The surface this binder covers is a mix of helix and loop: an exposed, largely hydrophobic loop with an arginine in it, and neighboring helices that carry both nonpolar and charged side chains. It belongs to acyl-CoA-binding protein-like isoform X1 from Nicrophorus vespilloides, and the binder is a helical miniprotein of 92 residues.

Target: MTTLEARFDAACSLAKTFVIRPPDSQLLEIYSLYKQATIGDVDKSGKMNDPIAKAKWEAWNKKKGMSKEDAKKKYVSIIEEMAKAQK

Starting binder: SRRRRLRRLLRREVRRFVRRLKRLGRRYEDALINEFYVAAARLARENGVDIIDEDLAEVGRDARRNLIEAGYGPEEASIIAFRLGLSLTPLN

Here is the predicted structure of the unmutated complex.
């Protein structure tokens, strides 16, 4: 397991412990970076009936082209910064 | 099933959110969403069930329905319901 992979796994676990929810402005960013980091580019059409599903798809689609490595780095950075606010 | 139980409990928490938002007013919206998030996190943990994409969608739909029933306008209800459903993203 690489150092980045270990930090990414730790950040994912850390995010599940948040008792103060992240600001609305960052919820879609966190989601999109996670999907880009774990799956990569979105491969489904954006035809969604549900507004939340559509917003999540749109956020993920904006990350298209970002490498999994870069997405993991950005995810770790955001989660670690949010963790400071939990204290 | 545990998923069905979780969804039932989340619907109860949505109703509690709407009642309290109506009683206390929109200035309390952020705090009430946070309380909903904390309750949802606890319920998922206690029931051994992960939050999945459909749970967020169900919360949003249920919240919108309850908000309209409580007298919120359709656009206002849609905005609040979206925030409530999306609030579960960190558990997803």
């Amino acid at each position: 397991m690489t150092t980045l992979e270990a930090r990414f796994d730790a950040a994912c676990s850390l995010a599940k412990t948040f008792v103060i929810r992240p600001p609305d402005s960052q919820l879609l960013e966190i989601y999109s970076l996670y999907k880009q980091a774990t799956i990569g580019d979105v491969d489904k059409s954006g035809k969604m009936n549900d507004p939340i599903a559509k917003a999540k798809w749109e956020a993920w689609n904006k990350k298209k082209g970002m490498s999994k490595e870069d997405a993991k780095k950005k995810y770790v950075s955001i989660i670690e910064e949010m963790a400071k606010a939990q204290k | 099933s545990r998923r069905r139980r979780l969804r039932r409990l989340l619907r109860r928490e949505v109703r509690r959110f709407v009642r309290r938002l109506k009683r206390l007013g929109r200035r309390y919206e952020d705090a009430l969403i946070n309380e909903f998030y904390v309750a949802a996190a606890r319920l998922a943990r206690e029931n051994g069930v992960d939050i999945i994409d459909e749970d967020l969608a169900e919360v949003g739909r249920d919240a919108r329905r309850n908000l309209i029933e409580a007298g919120y306008g359709p656009e206002e209800a849609s905005i609040i319901a979206f925030r409530l459903g999306l609030s579960l993203t960190p558990l997803n």

At the outset, the binder's second helix lies against the target loop around R21, its third reaches target D50, I52 and K56, and its fourth runs across target D24, L27, L28 and Y31. Each round mutates the best design so far, called the parent. All structures and changes in binding here are computed, not measured.

## Round 1: I33D

I33D is predicted to be highly favorable for binding. In helix 2, the isoleucine rests against target R21, whereas the aspartate only grazes it. Nearby, binder N34 gains a hydrogen bond to the backbone of target V19, and binder Y37 spreads onto target I20 and P22. A small acidic residue may suit the positive surroundings of R21 and let the helix settle against the loop. I33D joins the parent.

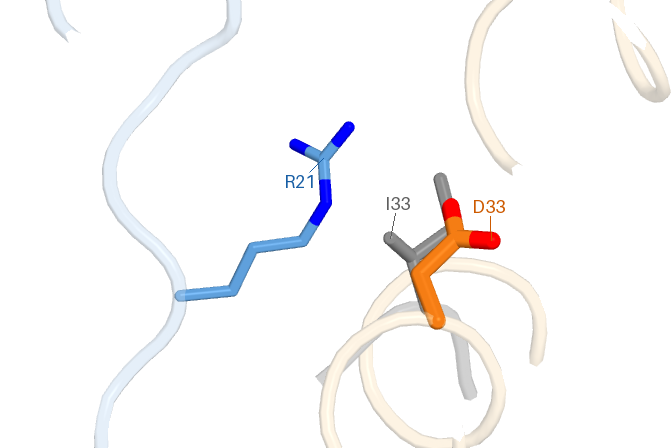
I33D beside target R21, with the old side chain in gray, the new one in orange and the target's residues in blue. Dashes in these pictures mark polar contacts in a single prediction; the text follows the consensus of the predictions, so the two can differ.

## Round 2: T89W

As a variant of the parent, T89W is a much weaker predicted binder. The threonine in helix 4 sits against target Y31. With tryptophan there, the complex cannot be modelled reliably, so crowding by the large ring is only a guess.

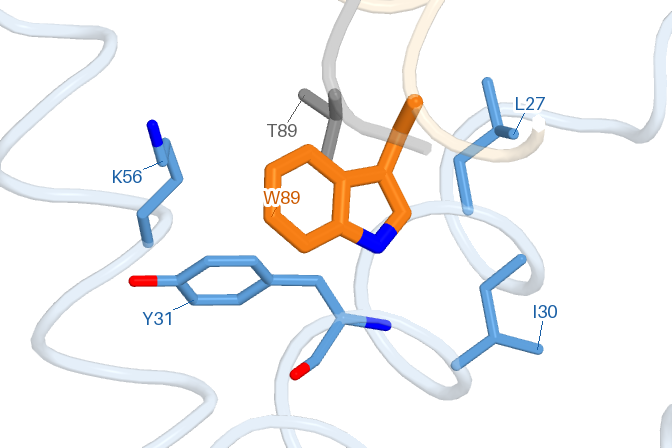
T89W with target L27, I30, Y31 and K56.

## Round 3: D53Q/R83F

Set against the parent, D53Q/R83F falls far behind in predicted binding. In helix 3, the salt bridge from binder D53 to target K56 becomes a hydrogen bond. In helix 4, phenylalanine leans on target D24 where arginine forms a salt bridge, and binder S87 loses its hydrogen bond to target R21. Removing two charge pairs probably hurts, though their shares cannot be separated.

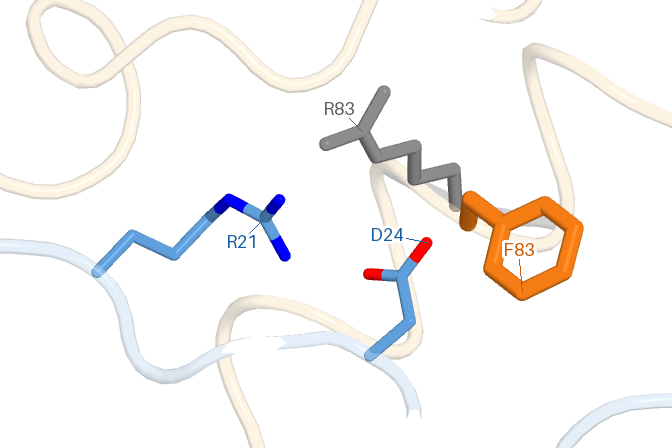
R83F with target R21 and D24.

## Round 4: N34Q/D50E

For N34Q/D50E, the computed result is weaker binding. Glutamine in helix 2 keeps the asparagine's hydrogen bonds to the backbone of target V19 and R21 and also touches I20. Binder loop position 50, previously without a steady partner, gains a salt bridge to target K16. However, binder Y37 loses target P22 and binder V38 loses target V19, so a looser fit on the target loop may outweigh the additions.

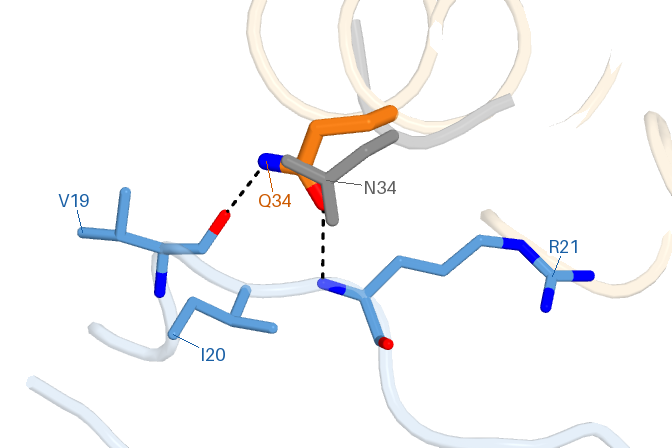
N34Q with target V19, I20 and R21.

## Round 5: N34W/R83Q

If the binder acquires N34W/R83Q, the complex is expected to be far less stable. Tryptophan covers target F18 through P22 and L27, trading the asparagine's backbone hydrogen bonds for one to F18. Binder Y37 loses target F18, I20 and R21, perhaps displaced by its bulky neighbor. Glutamine at 83 also gives up the salt bridge to target D24, so either mutation could be responsible.

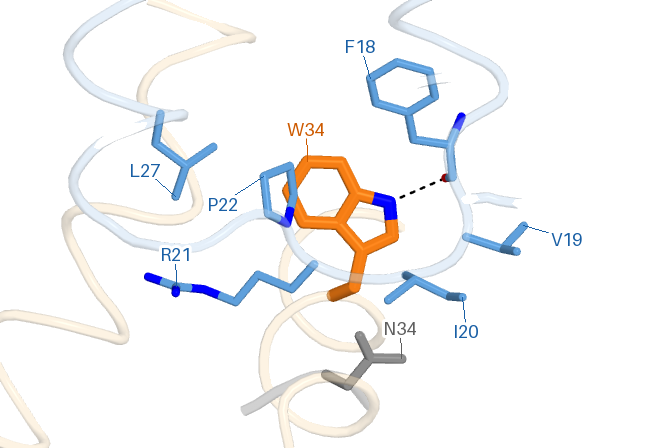
N34W with target F18 through P22 and L27.

## Round 6: T89E

T89E is a large loss for predicted binding. Glutamate keeps the threonine's contact with target Y31 and adds a salt bridge to target K56. Over in helix 2, though, binder Y37 comes away from target I20, R21 and P22. The longer side chain may shift the binder, gaining a charge pair at the expense of the fit on the loop.

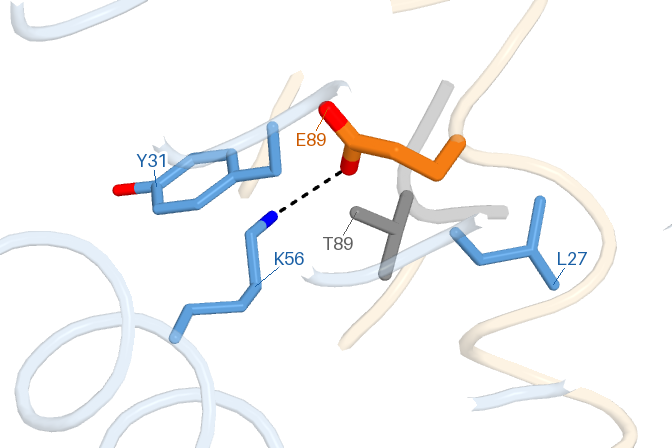
T89E with target L27, Y31 and K56.

## Round 7: D33F

D33F is modelled as strongly unfavorable for binding. Like the aspartate, phenylalanine hardly reaches target R21, so direct contacts explain little, although binder Y37 loses target P22. Both hydrophobic residues seen here, isoleucine and phenylalanine, trail aspartate by a wide margin, which suggests that charge or polarity matters at this position.

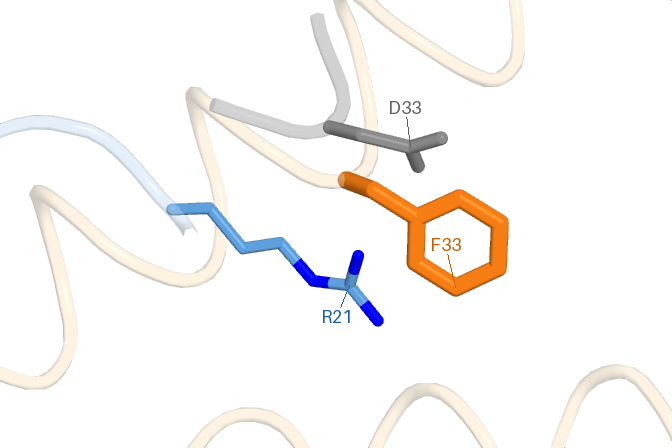
D33F beside target R21.

## Round 8: N34E/F82R

Compared with its parent, the N34E/F82R variant is predicted to bind much more weakly. Glutamate lacks the asparagine's hydrogen-bond donor, and the bonds to the target loop's backbone disappear. In helix 4, phenylalanine nestles against target P51, I52 and A55, a nonpolar patch that the charged arginine only skims. Both mutations plausibly contribute.

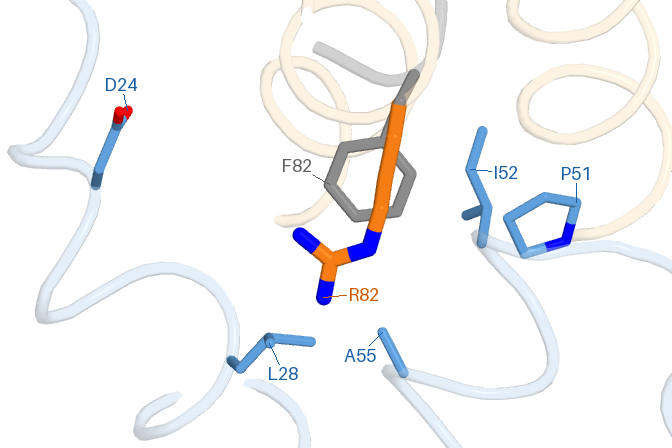
F82R with target D24, L28, P51, I52 and A55.

## Round 9: Y37W/I52T

In predicted binding, Y37W/I52T greatly underperforms the parent. Tryptophan retains most of the tyrosine's loop contacts, exchanging target I20 for L27 and adding a hydrogen bond to the backbone of target F18. Binder S87 loses its hydrogen bond to target R21. Binder position 52, in a loop, has no lasting contact before or after. The bigger ring is the likelier cause, but an indirect effect of I52T remains possible.

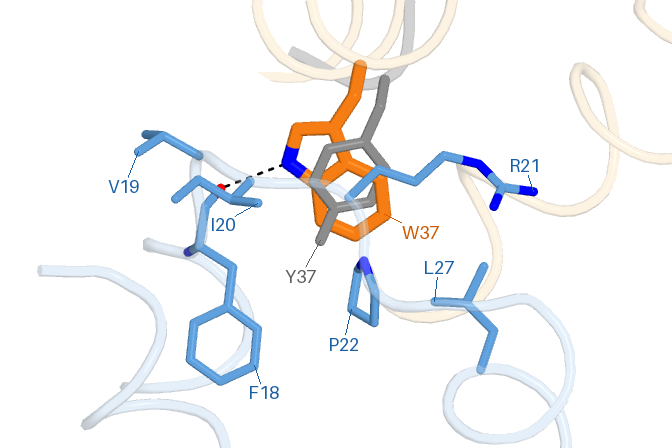
Y37W with target F18 through P22 and L27.

## Round 10: F82L

The calculation for F82L gives much weaker binding. Leucine still meets target I52 and A55 but loses the phenylalanine's contact with P51. Since this is the only mutation, hydrophobicity alone seems insufficient here: the patch probably needs the reach and flat face of the ring.

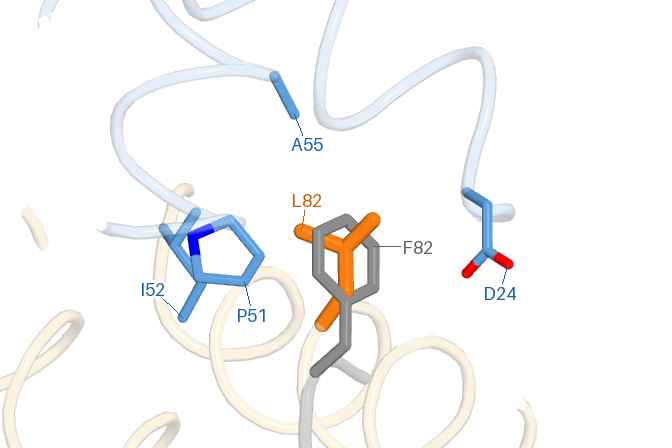
F82L with target D24, P51, I52 and A55.

## Round 11: D33N/R83M

With D33N/R83M in the binder, the complex is predicted to be much less stable. Asparagine engages target R21 more closely than aspartate does, forming a hydrogen bond, but carries no charge. Methionine touches target D24 without the arginine's salt bridge, and the hydrogen bonds from binder positions 83 and 87 to target R21 vanish. Losing either charge could be costly.

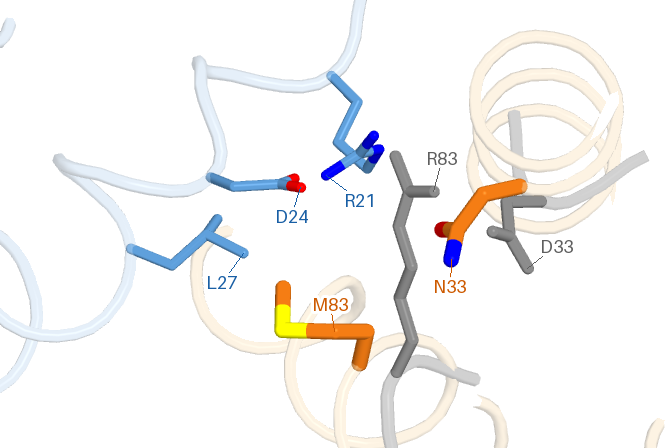
R83M and D33N with target R21, D24 and L27.

## Round 12: Y37F

Y37F is a predicted gain for binding. Phenylalanine covers the same stretch as tyrosine, target F18 through P22, and binder R83 draws against target D24. The nearly unchanged contacts offer little explanation, but removing the hydroxyl may spare the cost of partly burying a polar group. Y37F is carried forward with I33D.

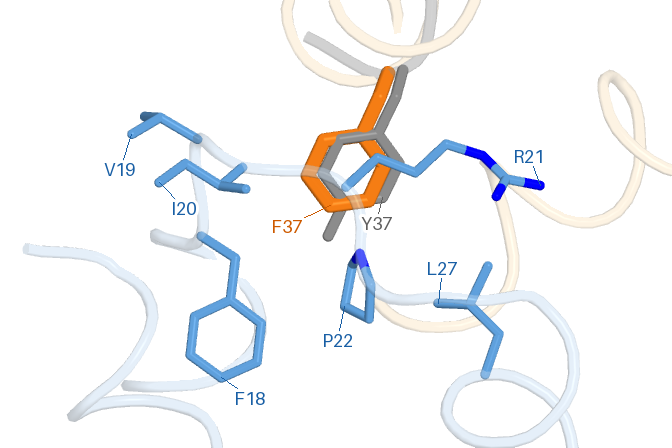
Y37F with target F18 through P22 and L27.

## Round 13: L56I/D62T

L56I/D62T is computed to be favorable for binding. In the parent's helix 3, leucine only brushes target I52 and K56, while isoleucine, branched closer to the backbone, fits against I52. Position 62 of the same helix has no steady target contact in either form. The snugger nonpolar fit is a plausible cause, though neither mutation is tested alone. Both enter the parent.

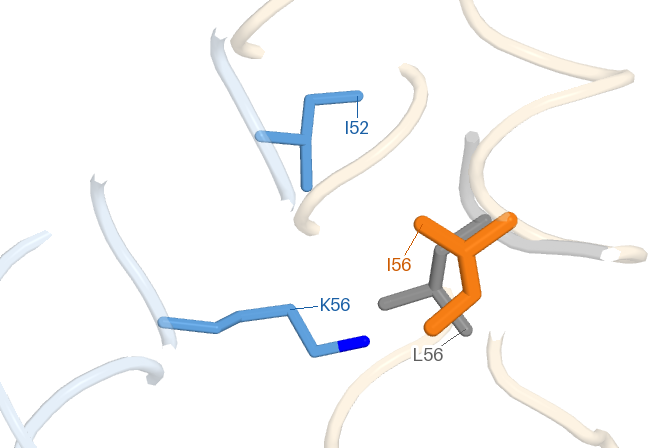
L56I with target I52 and K56.

## Round 14: D30E

The D30E variant is expected to be a far weaker binder than the parent. This helix 2 mutation keeps the charge and adds just one methylene group, and neither residue holds a steady contact with the target. The contacts do not explain the drop.

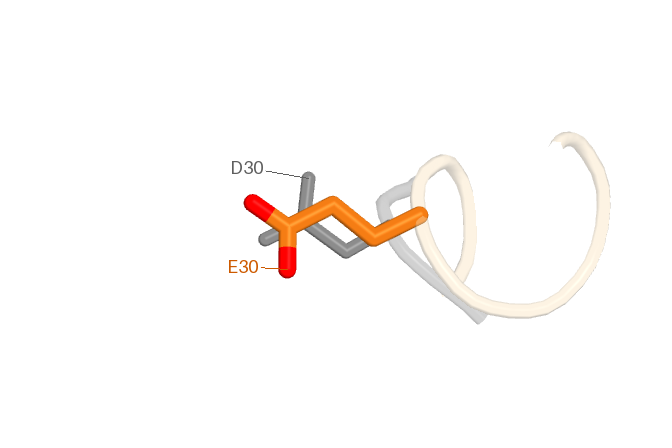
D30E, with no target residue near enough to draw.

## Round 15: L86V

Against the parent, L86V is roughly a match in predicted binding. Leucine in helix 4 lies on target D24 and L28, and valine on D24 and L27, while binder N92 picks up target Y31. Exchanging one target leucine for its neighbor appears to be an even trade. The parent keeps L86.

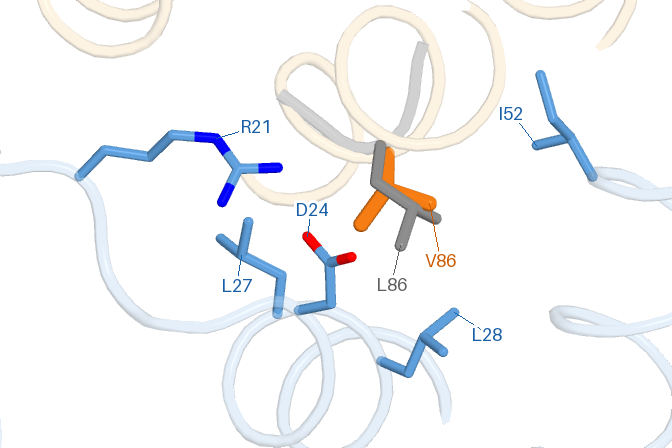
L86V with target R21, D24, L27, L28 and I52.

## Round 16: F37R

Weaker binding is computed for F37R. Arginine hydrogen-bonds to the backbone of target K16 and F18 but gives up the ring's broad contact with the loop. Binder N34 and S87 lose their hydrogen bonds to target R21, which now forms a salt bridge with binder D33. These new polar contacts apparently cannot replace the aromatic fit.

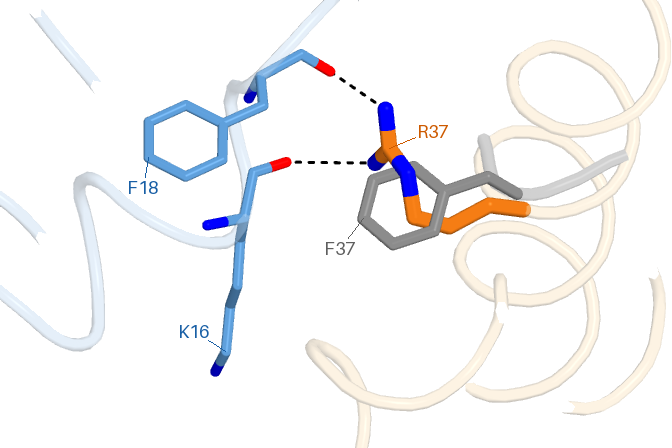
F37R with target K16 and F18, the old binder overlaid on the new pose.

## Round 17: T89Q

Should the binder take on T89Q, the modelled complex becomes less stable. In this parent, threonine only lightly meets target L27, Y31 and K56. Glutamine settles against Y31 and salt bridges appear elsewhere, but binder I56 loses target I52. As with glutamate, a longer side chain here may disturb contacts farther away.

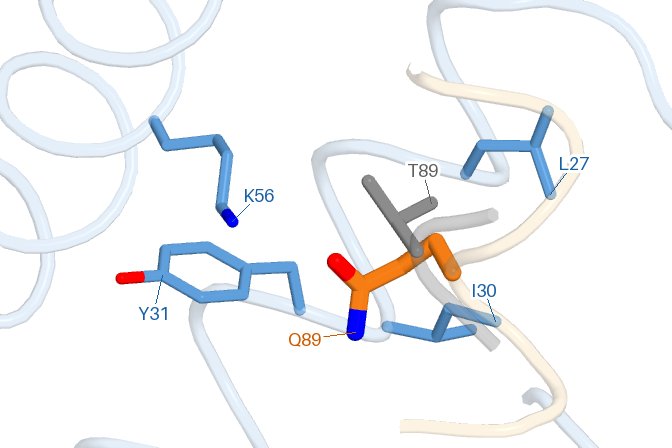
T89Q with target L27, I30, Y31 and K56.

## Round 18: N92F

N92F is about neutral for predicted binding. The binder's last residue exchanges a hydrogen bond to target K56 for contact with target C12, A15 and K16. The chain end may be mobile enough to find a comparable resting place for either side chain. The parent keeps N92.

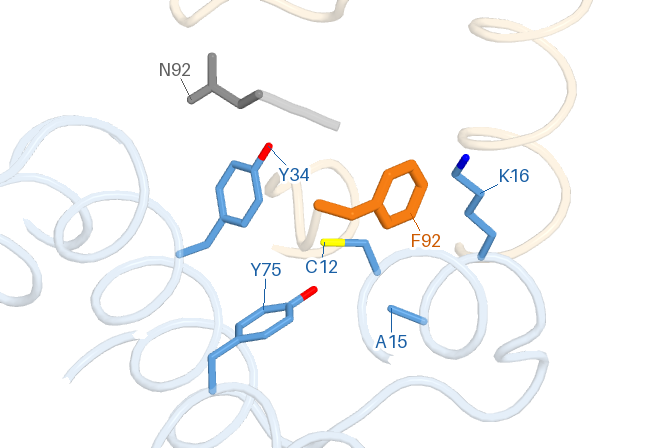
N92F with target C12, A15, K16, Y34 and Y75, the old binder overlaid on the new pose.

## The resulting design

The best design overall carries I33D/Y37F/L56I/D62T. Its predicted binding is far better than that of the starting binder, and its interface is modelled with confidence.

Final binder: SRRRRLRRLLRREVRRFVRRLKRLGRRYEDALDNEFFVAAARLARENGVDIIDEDIAEVGRTARRNLIEAGYGPEEASIIAFRLGLSLTPLN

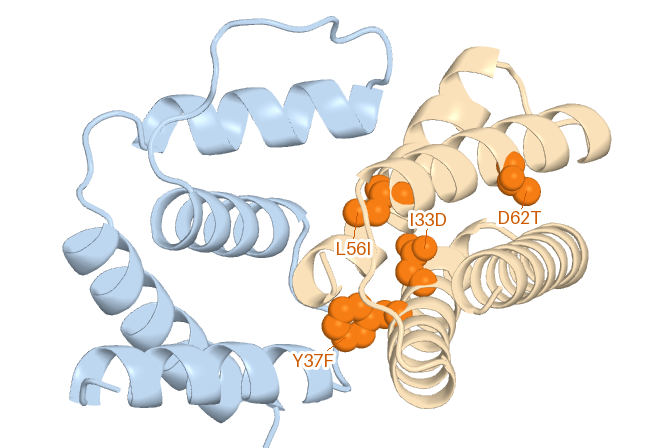
The whole final complex, with the target in pale blue, the binder in pale orange and the side chains that differ from the start as orange spheres.

## What this target wants

The predictions favor a binder that lies closely along the target loop from F18 to P22. On helix 2, that means phenylalanine at 37 to cover the loop, asparagine at 34 to hydrogen-bond to its backbone, valine at 38 against target V19, and aspartate over a hydrophobic residue at 33, near target R21.

A second anchor is the nonpolar patch of target P51, I52 and A55, where the models prefer phenylalanine at binder position 82, probably helped by isoleucine at 56. They also favor keeping binder R83 paired with target D24 and binder D53 with target K56, although those residues are only ever changed alongside others. Binder position 86 tolerates valine, and 92 tolerates phenylalanine.

The predictions argue against enlarging binder T89, replacing the ring at 37 or 82 with a nonaromatic side chain, or lengthening D30 to glutamate. Designs with larger residues at 34 or 37 also fare poorly. Above all, an added salt bridge brings no predicted benefit in these rounds when it comes with a poorer fit on the target's loop or nonpolar patch.